The target is a cofilin/tropomyosin-type actin-binding protein from a eukaryote.

Target sequence: MDIGIKVSDEVVQLWNELKIGKKYRWVIFTFSANLKEIIVEKKGEKDASYSSFLDELPPKDVRYAIYDYDFPMEDGTVRNKIVFVIWAPDVAPARRKMIITGSKVSLKNALPGVSVELQANDDADISEENMKTRCMKDVK

Starting binder, a 78-residue minibinder: SEEERRRIEEERRRYEEMLERVRREFEEARRRGEVSEEEIFLYELLKERFEDSENPNYAEAFEFFRQFYDVLMAEANR

A model of the two together, with the target as the first chain:
Amino acid sequence: MDIGIKVSDEVVQLWNELKIGKKYRWVIFTFSANLKEIIVEKKGEKDASYSSFLDELPPKDVRYAIYDYDFPMEDGTVRNKIVFVIWAPDVAPARRKMIITGSKVSLKNALPGVSVELQANDDADISEENMKTRCMKDVK
Amino acid sequence: SEEERRRIEEERRRYEEMLERVRREFEEARRRGEVSEEEIFLYELLKERFEDSENPNYAEAFEFFRQFYDVLMAEANR
């Protein structure tokens, strides 16, 4: 299902810069004020902490994000997953939750090769512990 | 097939009924000053997506207008 909000060229550009270019730790997407487009709101450099990402998520509104997550395995090797995040806290306005739900397919189609999806409705869902757990399950 | 045509026609009828319900509630809420600018943009987006289309997917249109109806009712229940 697709509500008809378009994915801006900048979103695709930043996706490629993160995925292929390895330029960013994370990118946050939002909707233009007139709802015509999904746009890039913010980006985190490769040295950005996980807590810096959490600080940029509005507690009462929705966002999409992509996060380039590195994590250690028990054998000491470091693995990487690119995570597509849907941040939709329960307290967000119903209109905002409708919009983010109705645009997910269009956005995912513009981000080929995403490996992990994380639906986050509260702080526990978006915690670094849960991010790591979700990524580790996908390794198998 | 004949069954598929009947289904599409029923979906069209349900969509048109839902659209009329949403239009009525939206215009009433707008007259009372009870819609946000974003809700106006969202309503216009749905109209452009589905009303202006020559052959819309009626089941999809119904579901989006039903969801928008729920948005309007959530505002009324605050």
């Amino acid at each position: 299902m697709d509500i008809g909000i378009k994915v801006s060229d900048e979103v695709v550009q930043l996706w490629n810069e993160l995925k292929i270019g390895k330029k960013y730790r994370w990118v946050i997407f939002t909707f233009s004020a007139n709802l015509k487009e999904i746009i890039v709101e913010k980006k985190g450099e490769k040295d950005a902490s996980y807590s810096s990402f959490l600080d940029e998520l509005p507690p009462k509104d929705v966002r999409y994000a992509i996060y380039d997550y590195d994590f250690p395995m028990e054998d000491g090797t470091v693995r990487n997953k690119i995570v597509f995040v849907i941040w939709a806290p329960d307290v967000a306005p119903a209109r905002r939750k409708m919009i983010i739900t109705g645009s997910k397919v269009s956005l995912k189609n513009a981000l080929p090769g995403v490996s992990v999806e994380l639906q986050a409705n509260d702080d526990a869902d978006i915690s670094e512990e849960n991010m790591k757990t979700r990524c580790m399950k996908d390794v198998k | 097939s004949e069954e598929e045509r009947r289904r599409i026609e029923e979906e069209r009828r349900r969509y048109e009924e839902m659209l009329e319900r949403v239009r009525r509630e939206f215009e009433e809420a707008r007259r009372r000053g009870e819609v946000s600018e974003e809700e106006i943009f969202l309503y216009e987006l749905l109209k452009e997506r589905f009303e202006d289309s020559e052959n819309p997917n009626y089941a999809e249109a119904f579901e989006f207008f039903r969801q928008f109806y729920d948005v309007l009712m959530a505002e009324a229940n605050r």

Everything said here about structure or binding comes from computer prediction, and none of it has been measured.

The starting design is the first incumbent, meaning the best design so far. Three neighbours on its helix 3 change together: p.Glu60Asp, p.Glu63Ile and p.Gln67Arg. Does the trio help?

No: predicted affinity decreases greatly, and the incumbent stays. Before the change, Glu60 and Glu63 touch target Met1, Glu60 also hydrogen-bonds to the backbone of target Asp2, and Gln67 lies against target Met98. Afterwards the model gives no pose it trusts, so no new contacts can be read. Arginine may bring an unhelpful charge to the methionine, but the trio cannot show which substitution matters.

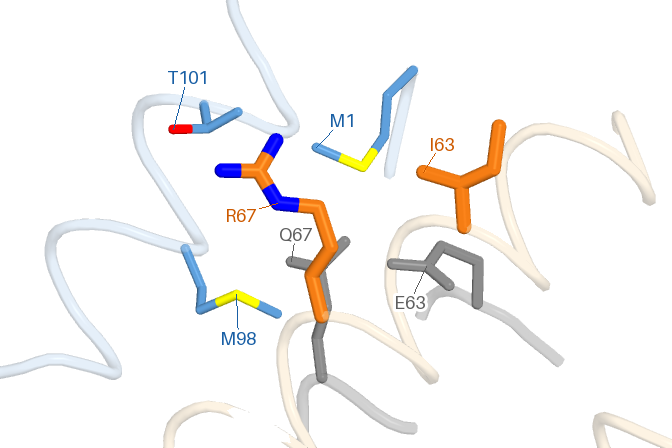
Close-up of p.Gln67Arg and p.Glu63Ile near target Met1, Met98 and Thr101, with the old side chains gray, the new ones orange and the target's residues blue. These views use one predicted model apiece and draw its polar contacts as dashes; only those that persist from model to model count as bonds in the text.

What if the incumbent takes p.Leu42Ile on helix 2 together with p.Glu60Trp and p.Phe64Tyr on helix 3?

This candidate is far less likely to bind, by the model, and is dropped. In the incumbent, Leu42 rests on target Ile99, Glu60 serves target Met1 and Asp2 as before, and Phe64 reaches target Met1, Asp2, Ile3, Met98 and Gly102. No reliable pose replaces these. Tryptophan lacks glutamate's charge and is much bulkier, a possible reason for the loss, though the three substitutions are not separated.

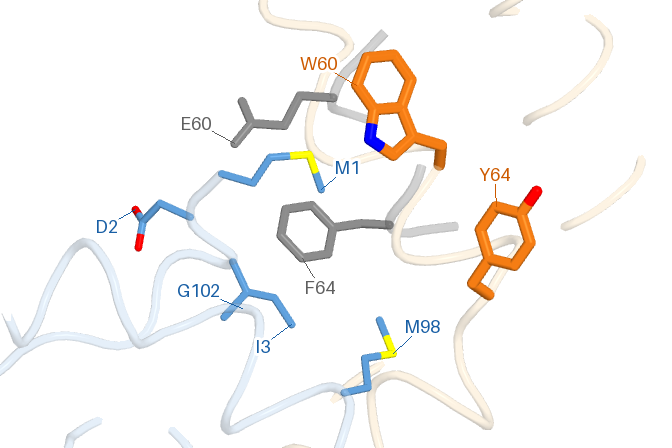
Close-up of p.Phe64Tyr and p.Glu60Trp, laid onto the earlier design's pose, near target Met1, Asp2, Ile3, Met98 and Gly102.

Next come p.Ser36Thr, in the loop before helix 2, and p.Phe64Met and p.Phe68Ile on helix 3. How does the combination fare?

It is predicted to bind much more weakly, so the incumbent is unchanged. Ser36 only grazes target Arg95, whereas Phe64 has its broad set of contacts and Phe68 sits against target Met98. Both phenylalanines give up their aromatic rings, which may cost contact surface. With no dependable pose, that remains a guess.

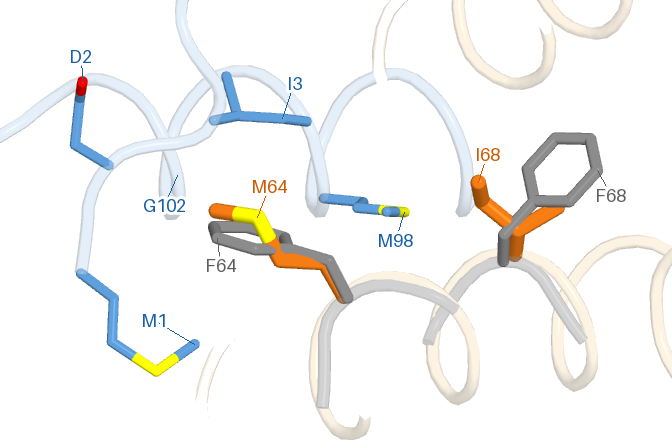
Close-up of p.Phe64Met and p.Phe68Ile, laid onto the earlier design's pose, near target Met1, Asp2, Ile3, Met98 and Gly102.

Now a single substitution in the middle of helix 2: p.Leu46Trp. Can this position take a large aromatic side chain?

Apparently not; predicted affinity falls sharply and the incumbent holds. Leu46 nestles against target Ile3 and Met98, both hydrophobic. Tryptophan is hydrophobic too, so its size is the likelier problem, although the model settles on no pose that would show a clash.

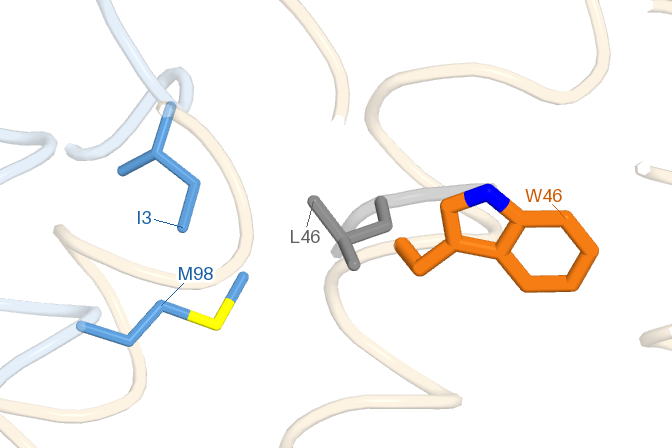
Close-up of p.Leu46Trp, laid onto the earlier design's pose, near target Ile3 and Met98.

On helix 3, p.Gln67Met swaps a polar side chain for a hydrophobic one of similar length. Is that a good trade?

By the model, this candidate is less likely to bind, and it is not kept. Met67 holds on to target Met98 and adds target Met1 and Thr101, while Leu42 gains target Leu35. Elsewhere, Phe41 loses target Ala33, Glu63 loses target Met1 and Phe64 loses target Met98. The larger hydrophobic contact at 67 may come at its neighbours' expense.

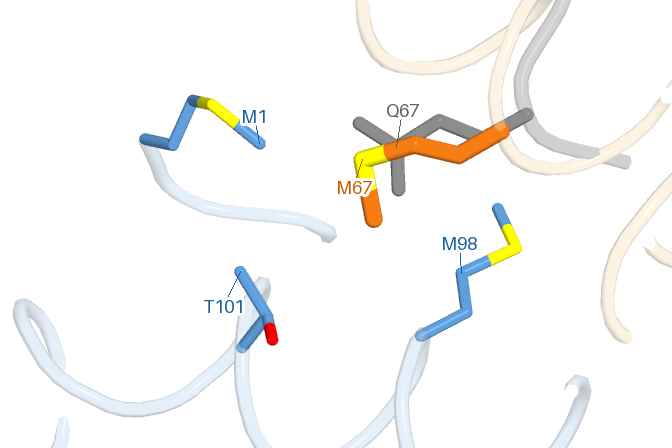
Close-up of p.Gln67Met near target Met1, Met98 and Thr101.

Two acids are shortened, p.Glu38Asp on helix 2 and p.Glu63Asp on helix 3, alongside p.Phe64Gln. What follows?

A large drop in predicted affinity follows, and the incumbent remains. Glu38 forms salt bridges with target Arg95 and Arg96 and also touches target Leu35; Glu63 meets target Met1. Phe64 has the widest reach of the three, and a polar glutamine seems a poor stand-in for an aromatic ring among methionines and isoleucine. No trustworthy pose emerges, and the blame cannot be divided.

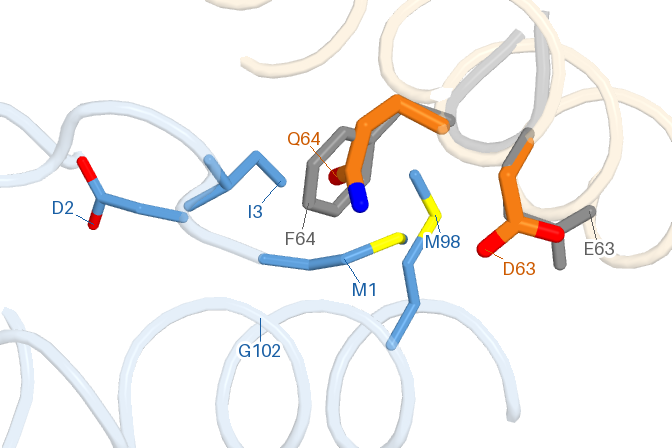
Close-up of p.Phe64Gln and p.Glu63Asp, laid onto the earlier design's pose, near target Met1, Asp2, Ile3, Met98 and Gly102.

Position 46 returns, this time with a charge: p.Leu46Glu, alone. Does it suit the site?

The candidate is predicted to bind far more weakly and goes no further. Leucine's partners, target Ile3 and Met98, offer nothing to balance a negative charge, which probably explains the result. Again the model finds no convincing pose.

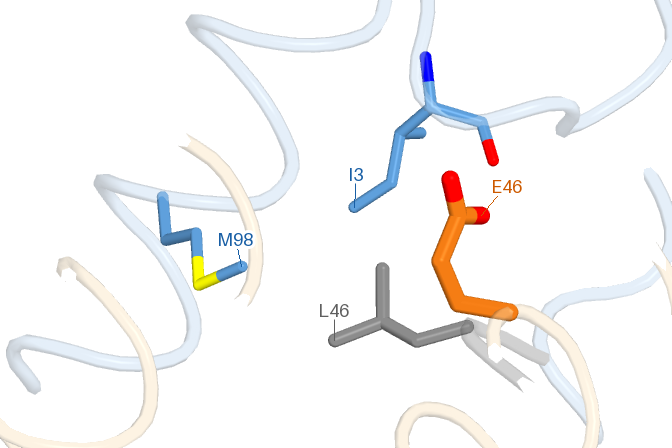
Close-up of p.Leu46Glu, laid onto the earlier design's pose, near target Ile3 and Met98.

What does p.Phe64Tyr do by itself on helix 3?

It is more likely to bind, by the model, and becomes the new incumbent. Tyr64 keeps target Met1, Asp2 and Ile3, gives up target Met98 and Gly102, and gains hydrogen bonds to the backbone of target Asp2 and Ile3. The added hydroxyl may pay for the lost contacts. Tyrosine alone therefore does not account for the failure of the earlier trio that contained it.

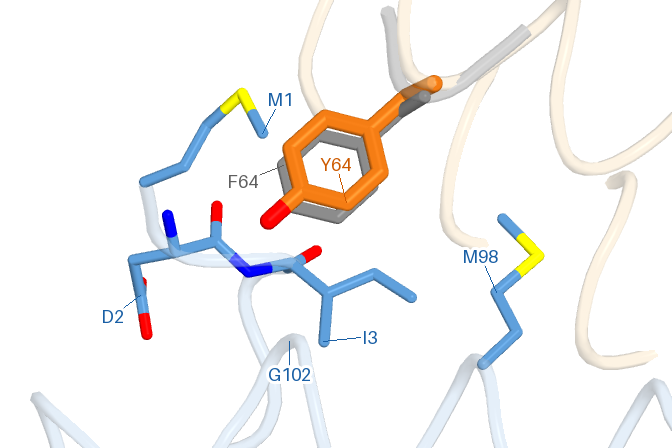
Close-up of p.Phe64Tyr near target Met1, Asp2, Ile3, Met98 and Gly102.

With Tyr64 in place, p.Glu39Ile on helix 2, p.Asn57Gly in the loop between helices 2 and 3, and p.Glu60Ala on helix 3 are combined. Better or worse?

Much worse in predicted affinity; the Tyr64 design stays. Glu39 barely reaches target Arg95, Asn57 has no steady target contact, and Glu60 rests on target Met1. Alanine is smaller than glutamate and may lose that last contact, but without a reliable pose the three effects stay tangled.

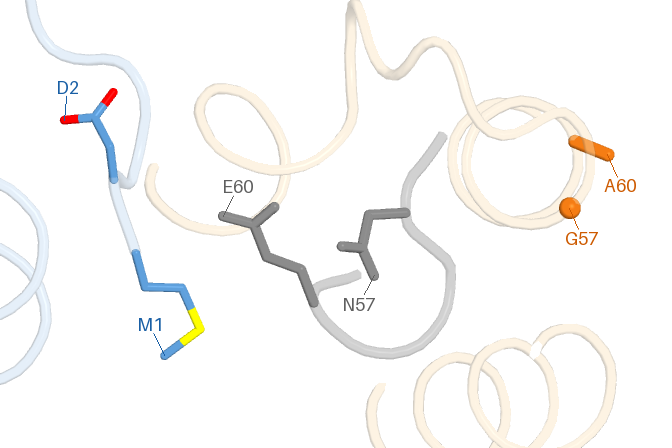
Close-up of p.Glu60Ala and p.Asn57Gly, laid onto the earlier design's pose, near target Met1 and Asp2.

Further along helix 3, p.Val71Tyr replaces a small side chain with a large aromatic one. What is the effect?

Predicted binding weakens greatly, and the substitution is discarded. Val71 fits against target Ala94, Arg95 and Met98. Tyrosine is probably too bulky here, though no confident model shows where it would go.

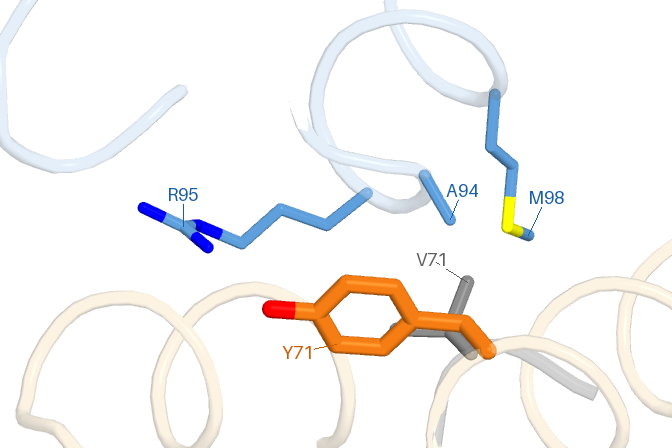
Close-up of p.Val71Tyr, laid onto the earlier design's pose, near target Ala94, Arg95 and Met98.

And if the same valine grows only slightly, with p.Val71Ile?

Predicted affinity increases, and Ile71 joins Tyr64 in the incumbent. Ile71 keeps target Ala94 and Arg95 but leaves target Met98, which Tyr64 picks up. Leu42 loses target Ile99, and Glu75 loses its salt bridge with target Arg95. On balance, these contacts do not explain the gain.

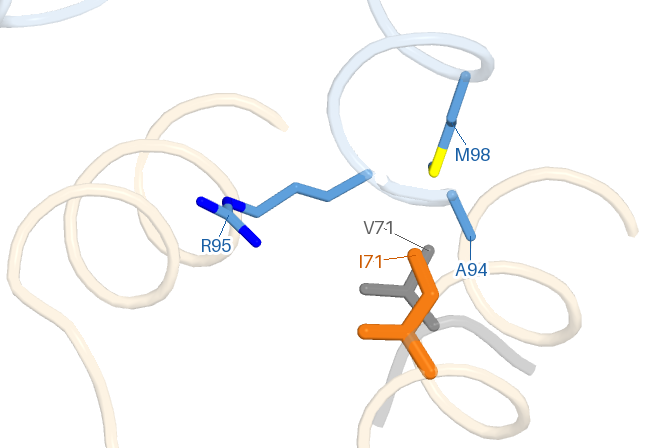
Close-up of p.Val71Ile near target Ala94, Arg95 and Met98.

A wider combination follows: p.Arg7Gln on helix 1, with p.Glu39Ile and p.Phe41Asn on helix 2. Does it improve the incumbent?

It does not; the candidate is far less likely to bind, by the model. Arg7 touches nothing on the target before or after. Glu39 loses its faint touch on target Arg95, and position 41 loses target Ala33, Asn34 and Leu35. The whole binder takes a different pose, so these losses may be a consequence rather than a cause.

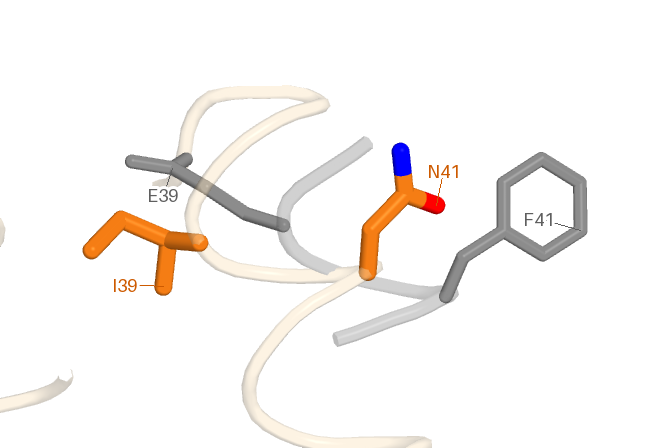
Close-up of p.Phe41Asn and p.Glu39Ile, with the old binder laid onto the new pose and no target residue close enough to be drawn.

The incumbent with Tyr64 and Ile71 now receives p.Ser36Asp in the loop before helix 2, plus p.Glu39Ile and p.Asp52Gly on helix 2. What does the model say?

It predicts tighter binding, and all three substitutions are carried forward. Asp36 forms a salt bridge with target Arg95, and Ile39 settles against the same arginine. Leu42 recovers target Ile99 and Glu75 its salt bridge with Arg95, while Glu38 loses target Leu35. Residue 52 has no steady target contact either way. The opposite charges at Asp36 and Arg95 plausibly help, but the trio's gain cannot be assigned to one member.

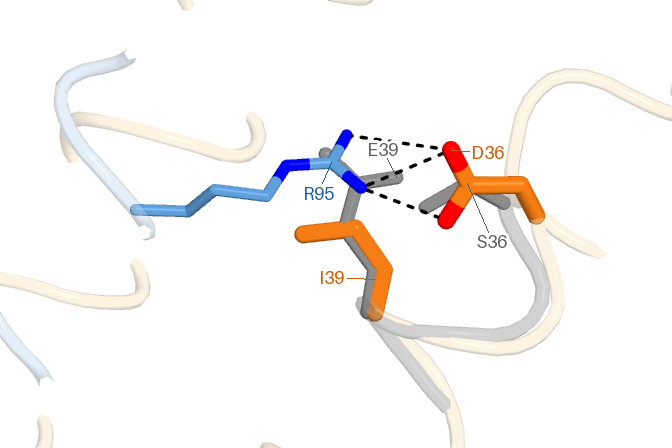
Close-up of p.Glu39Ile and p.Ser36Asp near target Arg95.

Does the incumbent need its tyrosine at 64, or will p.Tyr64Leu serve?

Predicted affinity is essentially unchanged, so the incumbent is kept. Leu64 still meets target Met1, Ile3 and Met98, but loses target Asp2 and both backbone hydrogen bonds, and Leu42 lets go of target Ile99. The contacts alone would suggest a loss. Perhaps the hydrophobic contact that leucine retains matters more than those hydrogen bonds.

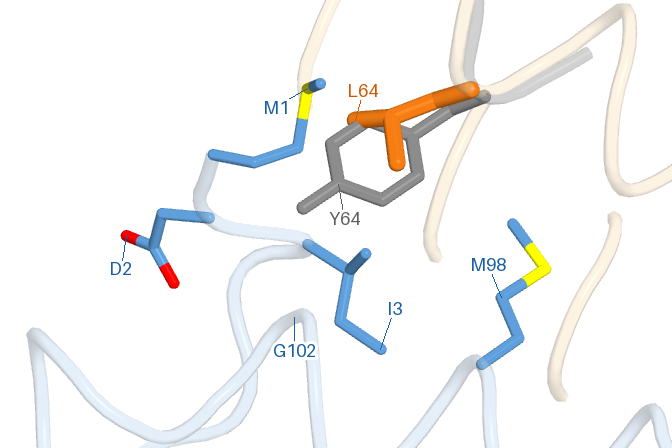
Close-up of p.Tyr64Leu near target Met1, Asp2, Ile3, Met98 and Gly102.

How does the incumbent respond to p.Leu42Val on helix 2 with p.Glu60Pro and p.Phe68Tyr on helix 3?

Very badly: it is predicted to bind much more weakly, and nothing is carried over. Leu42 touches target Leu35 and Ile99, Glu60 contacts target Met1 and hydrogen-bonds to the backbone of Asp2, and Phe68 just brushes target Met98. Proline's nonpolar side chain cannot replace glutamate's hydrogen bond, one likely cost among three inseparable changes. No pose is reliable enough to say more.

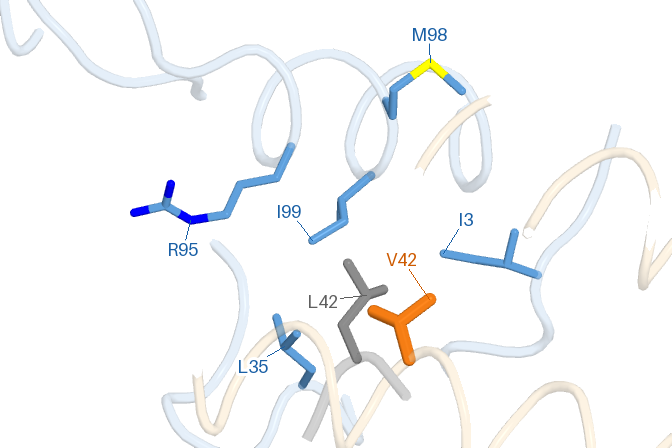
Close-up of p.Leu42Val near target Ile3, Leu35, Arg95, Met98 and Ile99.

Can p.Leu45Ala and p.Glu48Lys on helix 2 be combined with p.Glu75Asp on helix 3?

Not profitably, since predicted affinity decreases by a wide margin. Leu45 touches target Ile3, Gly4 and Ile5; the smaller alanine keeps only Ile3, which may loosen the fit. Lys48 loses a slight touch on target Lys36, while Asp75 retains the salt bridge with target Arg95. Nearby, Phe41 trades target Ala33 and Asn34 for Ile5, Leu42 trades Leu35 for Met98, and Glu38 gains Leu35. The incumbent stands, with the three effects unseparated.

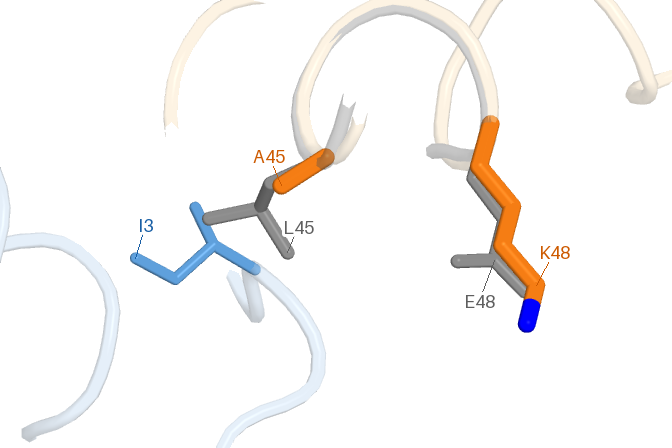
Close-up of p.Leu45Ala and p.Glu48Lys, with the old binder laid onto the new pose, near target Ile3.

What does p.Phe41Asn do on helix 2 when it comes alone?

Almost nothing to predicted affinity, and the incumbent keeps Phe41. Asn41 still touches target Asn34 and Leu35, and exchanges its contact with target Ala33 for a hydrogen bond to that residue's backbone. This polar link may offset the lost aromatic surface. By itself, then, the substitution does not reproduce the earlier trio's failure, although the backgrounds differ.

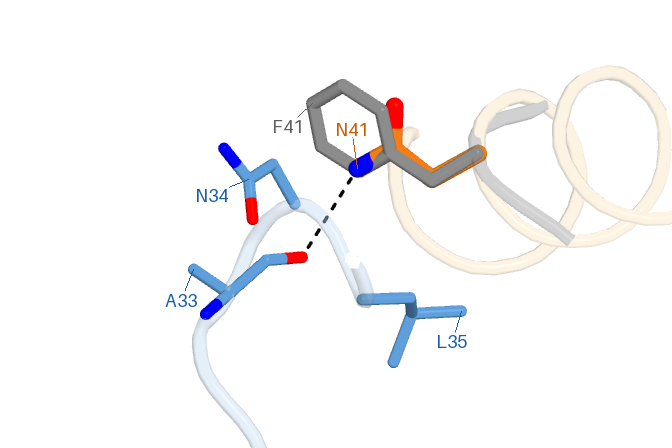
Close-up of p.Phe41Asn near target Ala33, Asn34 and Leu35.

Would a longer hydrophobic side chain work at position 45, as in p.Leu45Met?

The model says it is far less likely to bind, and the incumbent survives. Met45 leaves target Ile3, Gly4 and Ile5 for Gly102, and the binder shifts. Phe41 loses target Ala33 and Asn34 but gains Ile5; Leu42 loses Leu35; Glu38 gains Leu35 and Ile99. Methionine is as hydrophobic as the site seems to want, so its different shape is the likelier fault.

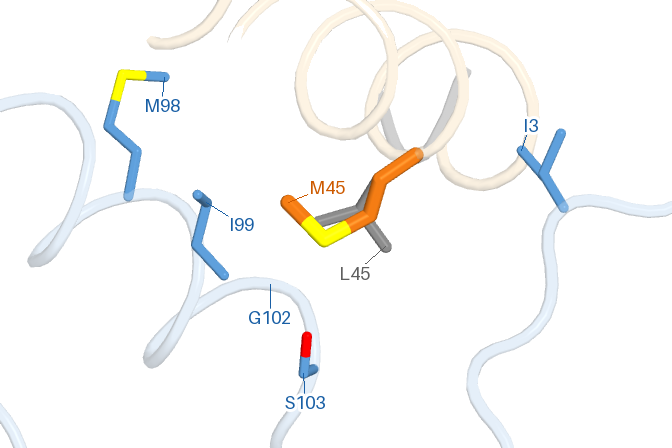
Close-up of p.Leu45Met, with the old binder laid onto the new pose, near target Ile3, Met98, Ile99, Gly102 and Ser103.

Finally, p.Tyr69Phe removes a hydroxyl from helix 3. Does the target notice?

Hardly: predicted affinity stays about the same, and Tyr69 is retained. Neither side chain makes a steady target contact, which fits the neutral result.

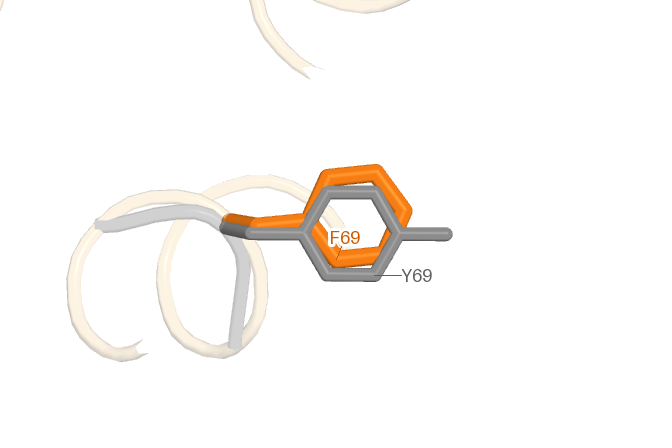
Close-up of p.Tyr69Phe, with no target residue close enough to be drawn.

The overall best is therefore the incumbent carrying p.Ser36Asp, p.Glu39Ile, p.Asp52Gly, p.Phe64Tyr and p.Val71Ile, and it is predicted to bind far more tightly than the starting design.

Final binder sequence: SEEERRRIEEERRRYEEMLERVRREFEEARRRGEVDEEIIFLYELLKERFEGSENPNYAEAFEYFRQFYDILMAEANR

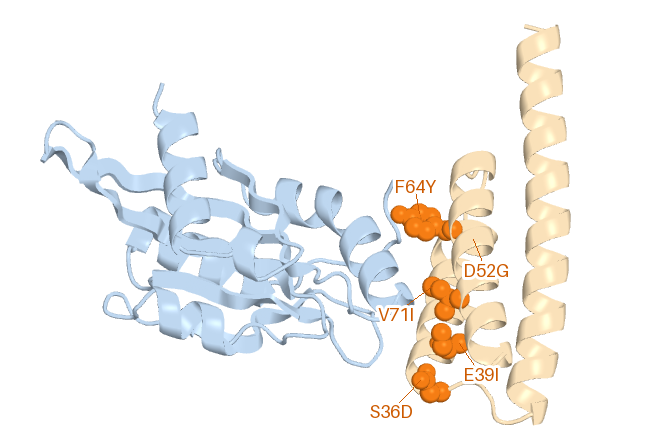
The whole final complex, with the target pale blue, the binder pale orange and the side chains that differ from the start shown as orange spheres.

What does this target want from a binder? The predictions favor leucine at 45 and 46 on helix 2, set against target Ile3 and its neighbours. At 46, a bulky tryptophan and a charged glutamate each fail alone; at 45, methionine fails alone and alanine fails in company. On helix 3, position 71 favors a modest aliphatic side chain, with isoleucine ahead of valine and tyrosine far behind. Position 64 favors tyrosine over phenylalanine, yet leucine does about as well in the later design, so the hydrogen bonds there look useful rather than essential. Gln67 is better left alone than made methionine, and position 41 accepts phenylalanine or asparagine.

Around target Arg95 and Arg96, acids make sense: Asp36, Glu38 and Glu75 all form salt bridges there in the final model. Asp36 arrived with Ile39 and Gly52, however, so its own share is unknown, and Ile39 also appears in two failed combinations. Glu60 probably deserves caution, because every candidate that changes it does far worse, though never by that change alone. The predictions advise against oversized or charged side chains facing target Ile3 and Met98, and against assuming that one more contact means better binding.